The target is a bacterial ATP-binding protein, possibly a single domain of it: MPMDASEIERRIKAAIPDAEVAIRDLAGDGDHYAATVISEQFRGKSRVQQHQIVYAALQGDMGGALHALALQTSAPE

The starting binder is a nanobody, numbered sequentially along its chain: EVQLVESGGGLVQPGGSLRLSCAASGFTLSSSDVIHWVRRAPGKGEELVARINKLLGLTYYADSVKGRFTISADISKNTAYLQMNSLRVEDTAVYYCARSRYDEDRGYLNLDPDHWGQGTLVTVSS

The predicted pose of the binder on its target:
Amino acid sequence: MPMDASEIERRIKAAIPDAEVAIRDLAGDGDHYAATVISEQFRGKSRVQQHQIVYAALQGDMGGALHALALQTSAPE
Amino acid sequence: EVQLVESGGGLVQPGGSLRLSCAASGFTLSSSDVIHWVRRAPGKGEELVARINKLLGLTYYADSVKGRFTISADISKNTAYLQMNSLRVEDTAVYYCARSRYDEDRGYLNLDPDHWGQGTLVTVSS
Repeated sequence: MPMDASEIERRIKAAIPDAEVAIRDLAGDGDHYAATVISEQFRGKSRVQQHQIVYAALQGDMGGALHALALQTSAPE
Repeated sequence: EVQLVESGGGLVQPGGSLRLSCAASGFTLSSSDVIHWVRRAPGKGEELVARINKLLGLTYYADSVKGRFTISADISKNTAYLQMNSLRVEDTAVYYCARSRYDEDRGYLNLDPDHWGQGTLVTVSS
């Protein structure tokens, strides 16, 4: 089954409970998304470390139902 | 020209082991590459078996192979591997390696491979 934006958000929030998540479908195709994820868990981490946390939350679904994901990550102000 | 060449397939009895290799040619494998192992069993669709990206420190295994298969990549040898242990008849398939990329500058992980190998046949039969 394709993974839509609400399912992506749900999985990210399940793994990162304090996250503020915004998902955009880049091409309107349900395959290519961008996510903005804000969490205190990202404070003090490099961008690669932050992205690793988000991609790990989506693990088995990346490559099956989801084909690409762009990330912007940050800690809260 | 970018090429991926698989090797190491063959006939093996259930419970046996094989190690598949995926050698990159025409490009240098980097930590930003995503290496996929995908299999296609007769009469079945593609199944993602395992995936690795060293830059992100990510590995993925299909539930059907967890604990039995290990993916790795040796950047210095320009080669990725799939170690397959405790093989079962259900593992019989053509195994393909494939490459996609993580664009670190854009924060963009692409899991649609842009290059595929030719495949190597693994037959598990008693």

All structures and outcomes here are computed rather than measured, with each edit judged by how a model rates the predicted interface.

The first variant, L56->N + E104->T, is far less likely to bind than the starting design, by the model. Before the edits, binder L56 in CDR2 rests against Y55 on a target helix, while binder E104 in CDR3 lies against target V48 and hydrogen-bonds through its backbone to target R47. The variant cannot be placed reliably, so its contacts are unknown. Either the lost hydrophobic surface at 56 or the shorter side chain at 104 could be responsible. Neither edit is kept.

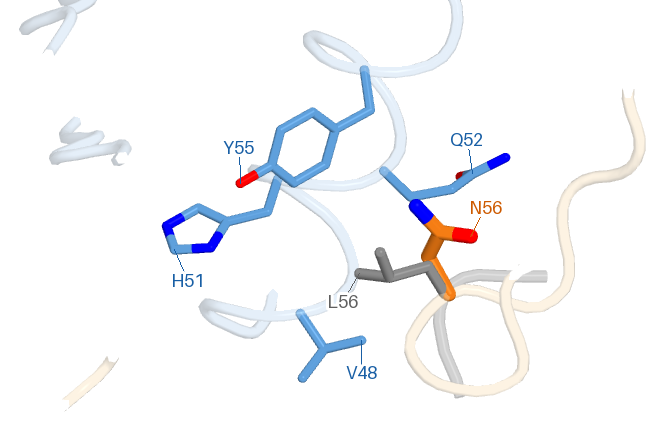
L56->N overlaid on the earlier pose, with the old side chain gray, the new one orange, and target V48, H51, Q52 and Y55 blue. Each close-up shows one of several predicted models, with close polar atoms joined by dashes; some don't hold up in repeat predictions, and the text doesn't count them.

The CDR3 edit L111->D is predicted to diminish binding. The leucine sits against M62 and G63 in a target loop, and its backbone pairs with that of target H67. Aspartate keeps the backbone hydrogen bond but loses the packing, and a new contact between binder L58 and target Q59 does not compensate. A charged group probably suits the surface around a methionine poorly, so leucine stays.

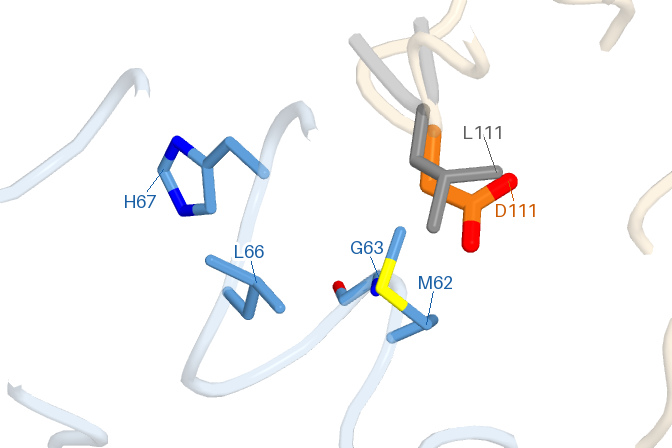
L111->D beside target M62, G63, L66 and H67.

With Y102->R + D112->N, the model finds binding much less likely. Binder Y102 ordinarily hydrogen-bonds to target H51 and leans on target Y55, while binder D112 both touches and hydrogen-bonds to target H67. No dependable arrangement emerges after the edits. Replacing an aromatic ring with a flexible cation could disturb one site, and neutralizing a carboxylate the other, but the effects cannot be separated. Both edits are dropped.

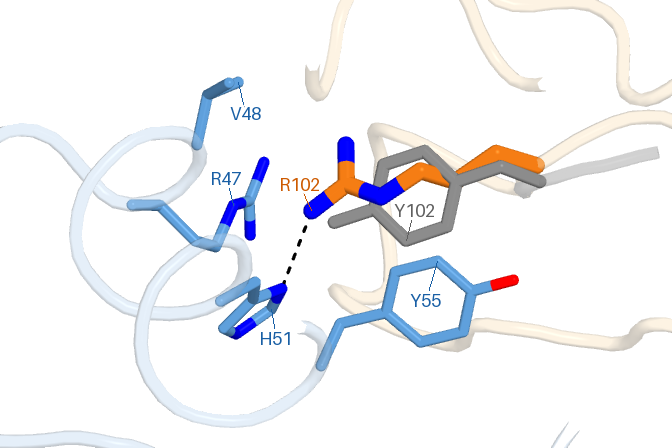
Y102->R with target R47, V48, H51 and Y55.

In CDR2, L55->D makes the nanobody less likely to bind, by the model, and is set aside. Binder L55 meets V48 on the target helix, a simple pairing of nonpolar side chains. The variant's position is uncertain, but valine offers nothing to replace the water an aspartate would shed on approaching it, which may explain the loss.

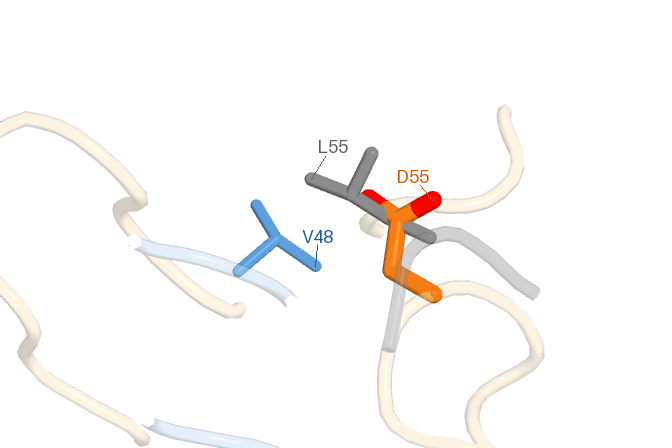
L55->D next to target V48.

Y102->Q + N110->D is predicted to diminish binding sharply. Binder Y102 engages target H51 and Y55, whereas binder N110 only grazes target H67 and A68. The model gives no trustworthy picture of the replacements. Glutamine can form hydrogen bonds but lacks tyrosine's flat ring and reach, making position 102 the likelier culprit, although the new charge at 110 may contribute. The starting design remains the best design so far.

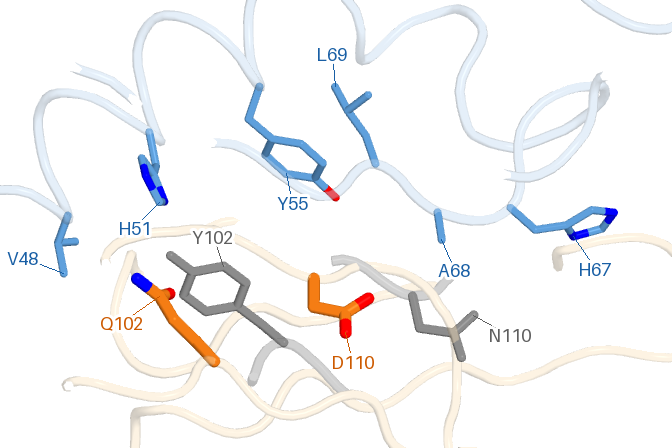
Y102->Q + N110->D with target V48, H51, Y55, H67, A68 and L69.

On its own, L56->N lowers the modelled likelihood of binding and is discarded. The complex again becomes uncertain once the leucine against target Y55 is gone. Asparagine is similar in size but polar, so it is probably a poorer partner for the aromatic ring. The drop is smaller than for L56->N + E104->T, suggesting that E104->T adds harm of its own in that pair.

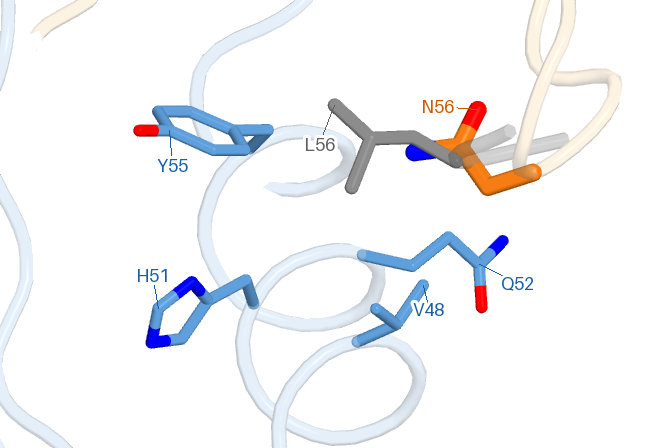
L56->N overlaid on the earlier pose, near target V48, H51, Q52 and Y55.

N110->Y leaves predicted binding about the same. Asparagine skims target H67 and A68, and the much larger tyrosine still only brushes H67. Elsewhere, binder L111 gains packing against target H67, while binder L58 loses touch with target A56 and binder L109 loses its backbone hydrogen bond to target Y55. Position 110 appears tolerant because its side chain is hardly involved. With nothing gained, the edit is not carried forward.

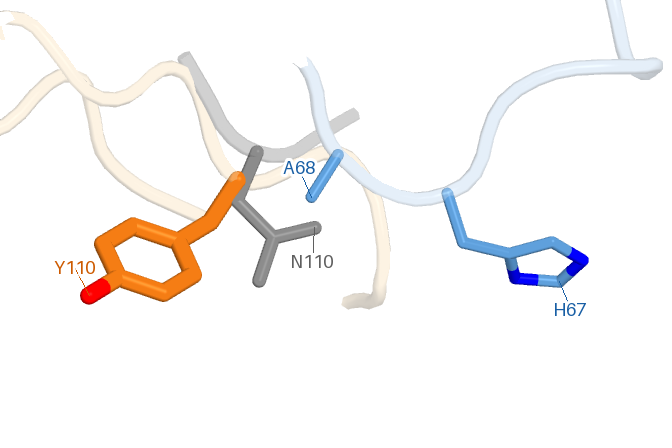
N110->Y alongside target H67 and A68.

The model rates L56->I as far less likely to bind, and leucine is retained. Isoleucine is just as hydrophobic as the leucine resting on target Y55, yet the variant has no reliable placement. Because isoleucine branches closer to the backbone, it may fit the ring differently or strain CDR2. Together with the asparagine result, this suggests that the position depends on leucine's shape as well as its nonpolar character.

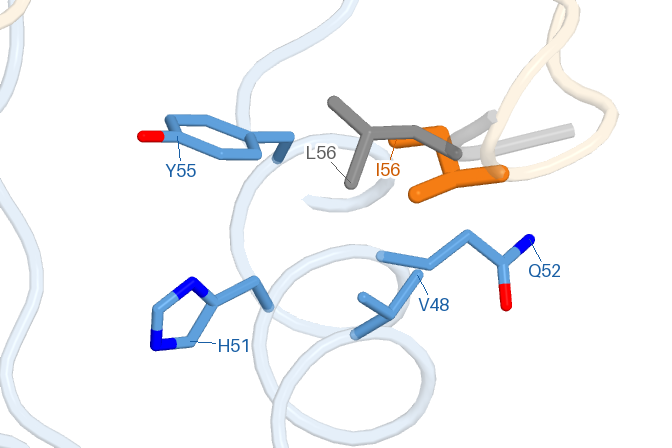
L56->I overlaid on the earlier pose, with target V48, H51, Q52 and Y55.

One residue along, G57->R is predicted to boost binding. Glycine has no side chain and scarcely reaches Q52 on the target helix, whereas arginine forms a hydrogen bond with it. A long side chain tipped with hydrogen-bond donors is well suited to a glutamine across a gap, and it probably adds a contact without displacing the neighboring leucines. This variant becomes the best design so far.

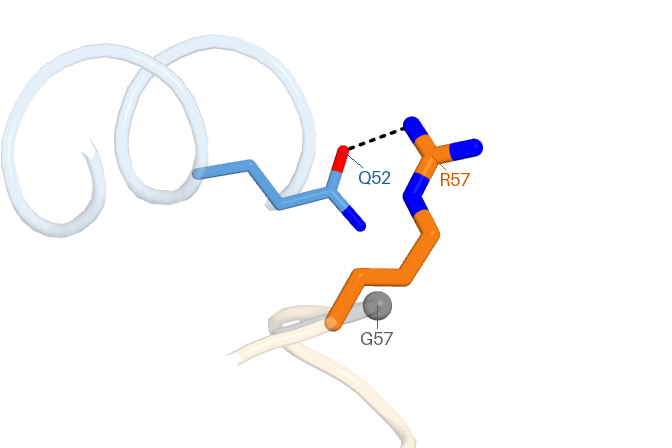
G57->R and target Q52.

Made on the design carrying R57, L56->Y greatly diminishes predicted binding. Binder L56 now nestles among target H51, Q52 and Y55, and with tyrosine there the model cannot settle on a complex. The larger ring may simply not fit against the helix. Polar, differently branched and bulkier replacements all fare worse, which points to a closely fitted site, and L56 stays.

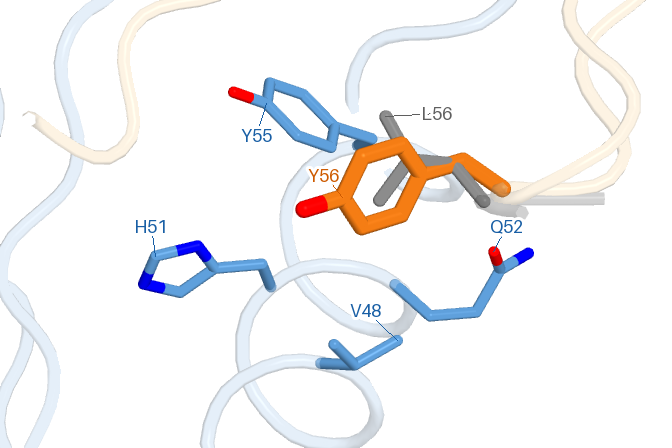
L56->Y among target V48, H51, Q52 and Y55.

L58->I + N110->S is more likely to bind, by the model. Binder L58 touches target Y55, A56 and Q59, while isoleucine keeps Y55 and exchanges the others for target M62, a good nonpolar partner. Serine at 110, like asparagine, only skims target H67 and A68. Nearby, binder R57 takes over packing against target Q52 from binder L56, and target Y55 loses its packing with binder Y102 and its hydrogen bond to the backbone of binder G107. The M62 contact is a plausible source of the gain, but neither edit is tested alone. Both join R57 in the best design so far.

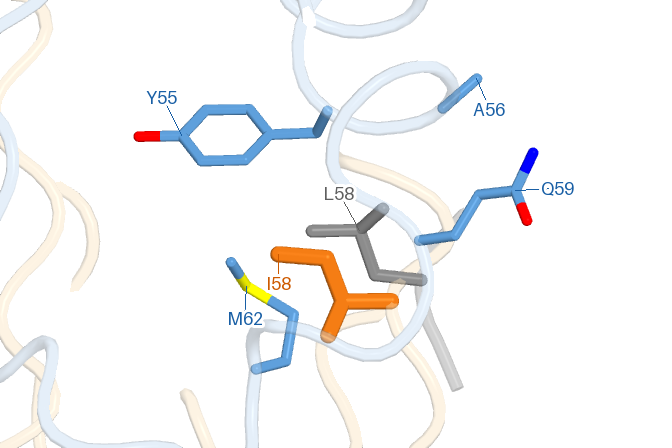
L58->I with target Y55, A56, Q59 and M62.

For R57->S + Y102->H, the prediction is a steep fall in binding, and neither edit is adopted. Beforehand, binder R57 lies along target Q52 and binder Y102 hydrogen-bonds to target H51. Afterward, the docking is too uncertain to read. Both replacements are shorter and may fall short of their partners. Each variant that replaces Y102 fares much worse, though always with a second edit that could share the blame.

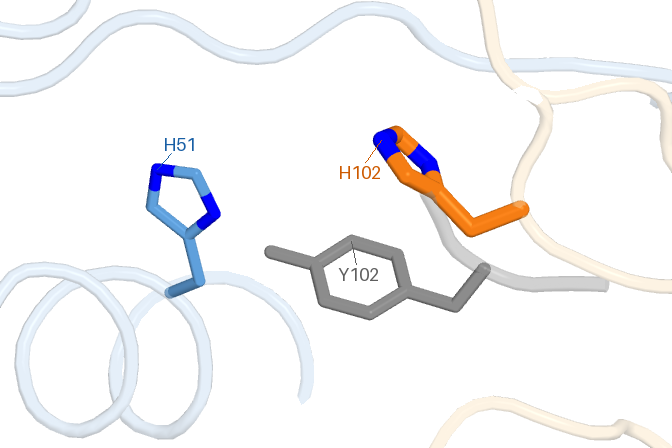
Y102->H overlaid on the earlier pose, beside target H51.

The CDR3 edit D105->R leaves the nanobody much less likely to bind in the model. Either residue hydrogen-bonds through its backbone to target R47, but the edit brings a positive side chain near that positive partner. Farther away, target M62 loses its packing with binder I58 and Y60, along with the hydrogen bond from binder R51 to its backbone. Charge repulsion may shift the nanobody enough to loosen this other part of the interface. D105 is kept.

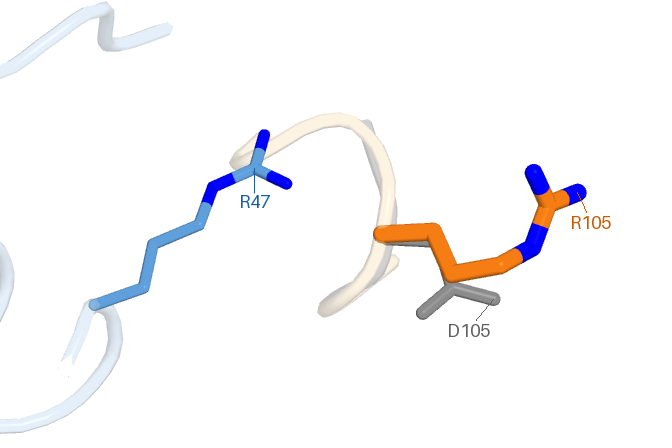
D105->R near target R47.

R106->V + L109->Y is expected to diminish binding severely. In the best design so far, the backbone of binder R106 hydrogen-bonds to target R47, while binder L109 presses on target Y55 and pairs its backbone with L69 in a target strand. The variant yields no credible complex and is dropped. Tyrosine could crowd the space between helix and strand, or valine could restrict the loop, and this pair cannot distinguish the two.

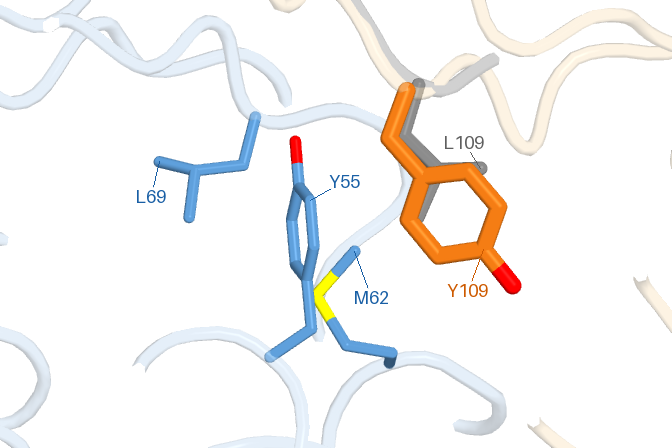
L109->Y with target Y55, M62 and L69.

Binding becomes far less likely with G107->E, according to the model. Binder G107 makes a backbone-to-backbone hydrogen bond with L71 on the target strand, and the glutamate variant cannot be positioned with confidence. Glycine permits close approach and backbone angles that other residues resist, so a long, charged side chain probably either collides with the target or reshapes the loop. Glycine stays.

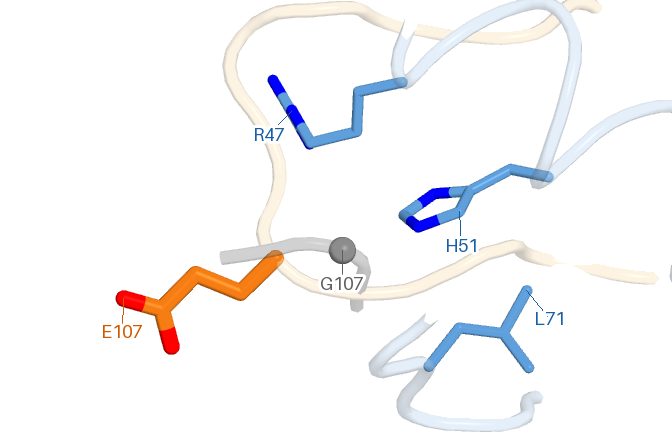
G107->E amid target R47, H51 and L71.

At the adjacent position, R106->D boosts predicted binding. The backbone hydrogen bond from binder R106 to target R47 disappears, aspartate only brushes target R47 and L71, and binder E104 stops packing against target V48. These contacts do not explain the gain. One possibility is that a more negative loop suits the positive R47 even without close contact, which would also fit the D105->R result. D106 is carried into the best design so far.

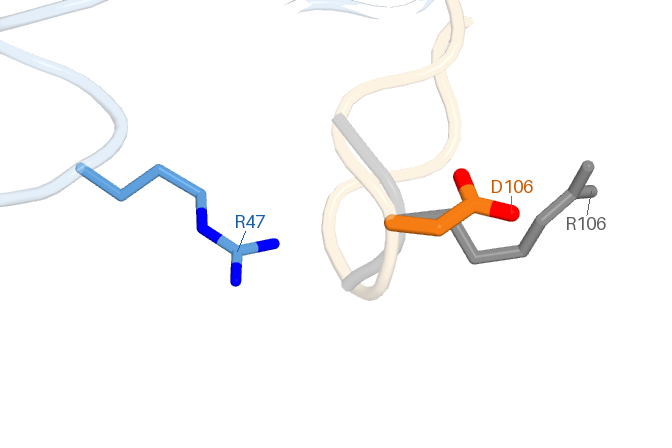
R106->D near target R47.

The variant L111->F is much less likely to bind, by the model, and is not kept. Leucine at this stage lies against target H67 and pairs with its backbone. Phenylalanine preserves both interactions and also reaches target M62 and L66, but binder Y60 loses its contact with M62. The ring may be displacing a useful neighbor, so added contacts need not mean a better fit. Given the aspartate result too, a medium-sized nonpolar side chain seems to suit this position.

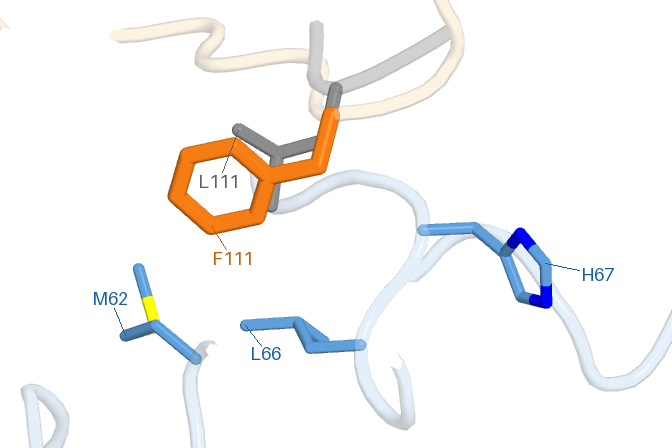
L111->F beside target M62, L66 and H67.

The best design overall carries G57->R + L58->I + R106->D + N110->S. By the model, it is far more likely to bind than the starting design, and its interface is predicted with moderate confidence.

Its sequence is: EVQLVESGGGLVQPGGSLRLSCAASGFTLSSSDVIHWVRRAPGKGEELVARINKLLRITYYADSVKGRFTISADISKNTAYLQMNSLRVEDTAVYYCARSRYDEDDGYLSLDPDHWGQGTLVTVSS

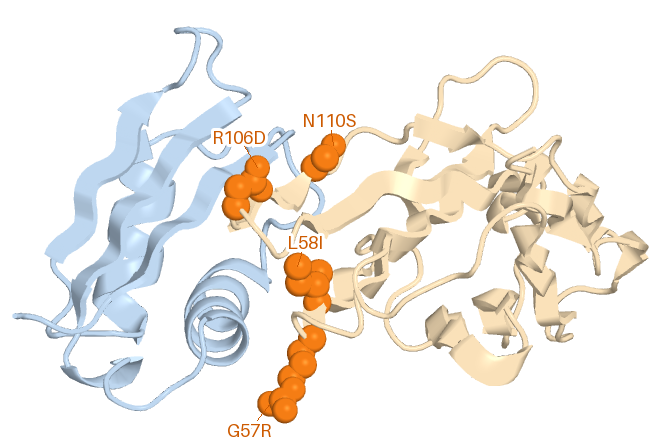
The final complex, with the target pale blue, the binder pale orange, and side chains that differ from the start as orange spheres.

Against this target, the predictions favor a binder that covers the helix and nearby M62 with well-fitted nonpolar side chains. In CDR2, that means leucine at 55 for target V48, leucine in particular at 56 for target Y55, and I58 and Y60 around target M62, although the evidence for I58 is shared with N110->S. Arginine at binder position 57 adds a long polar reach to target Q52. Binder R51 hydrogen-bonds to the backbone of target M62, but like Y60 it is never varied.

In CDR3, the predictions favor preserving the backbone pairing of binder G107, L109 and L111 with target L71, L69 and H67, respectively, with glycine at 107 and leucine at 111. Binder L109 also appears worth keeping, as do the hydrogen bonds from binder Y102 to target H51 and from binder D112 to target H67, though these are tested only in paired edits. Near target R47, aspartate is preferred to arginine at binder positions 105 and 106, while position 110 seems to have room to vary. The changes to avoid are charged or polar residues in place of the contacting leucines, extra bulk at 56, 107 or 111, altered branching at 56, and added positive charge near target R47.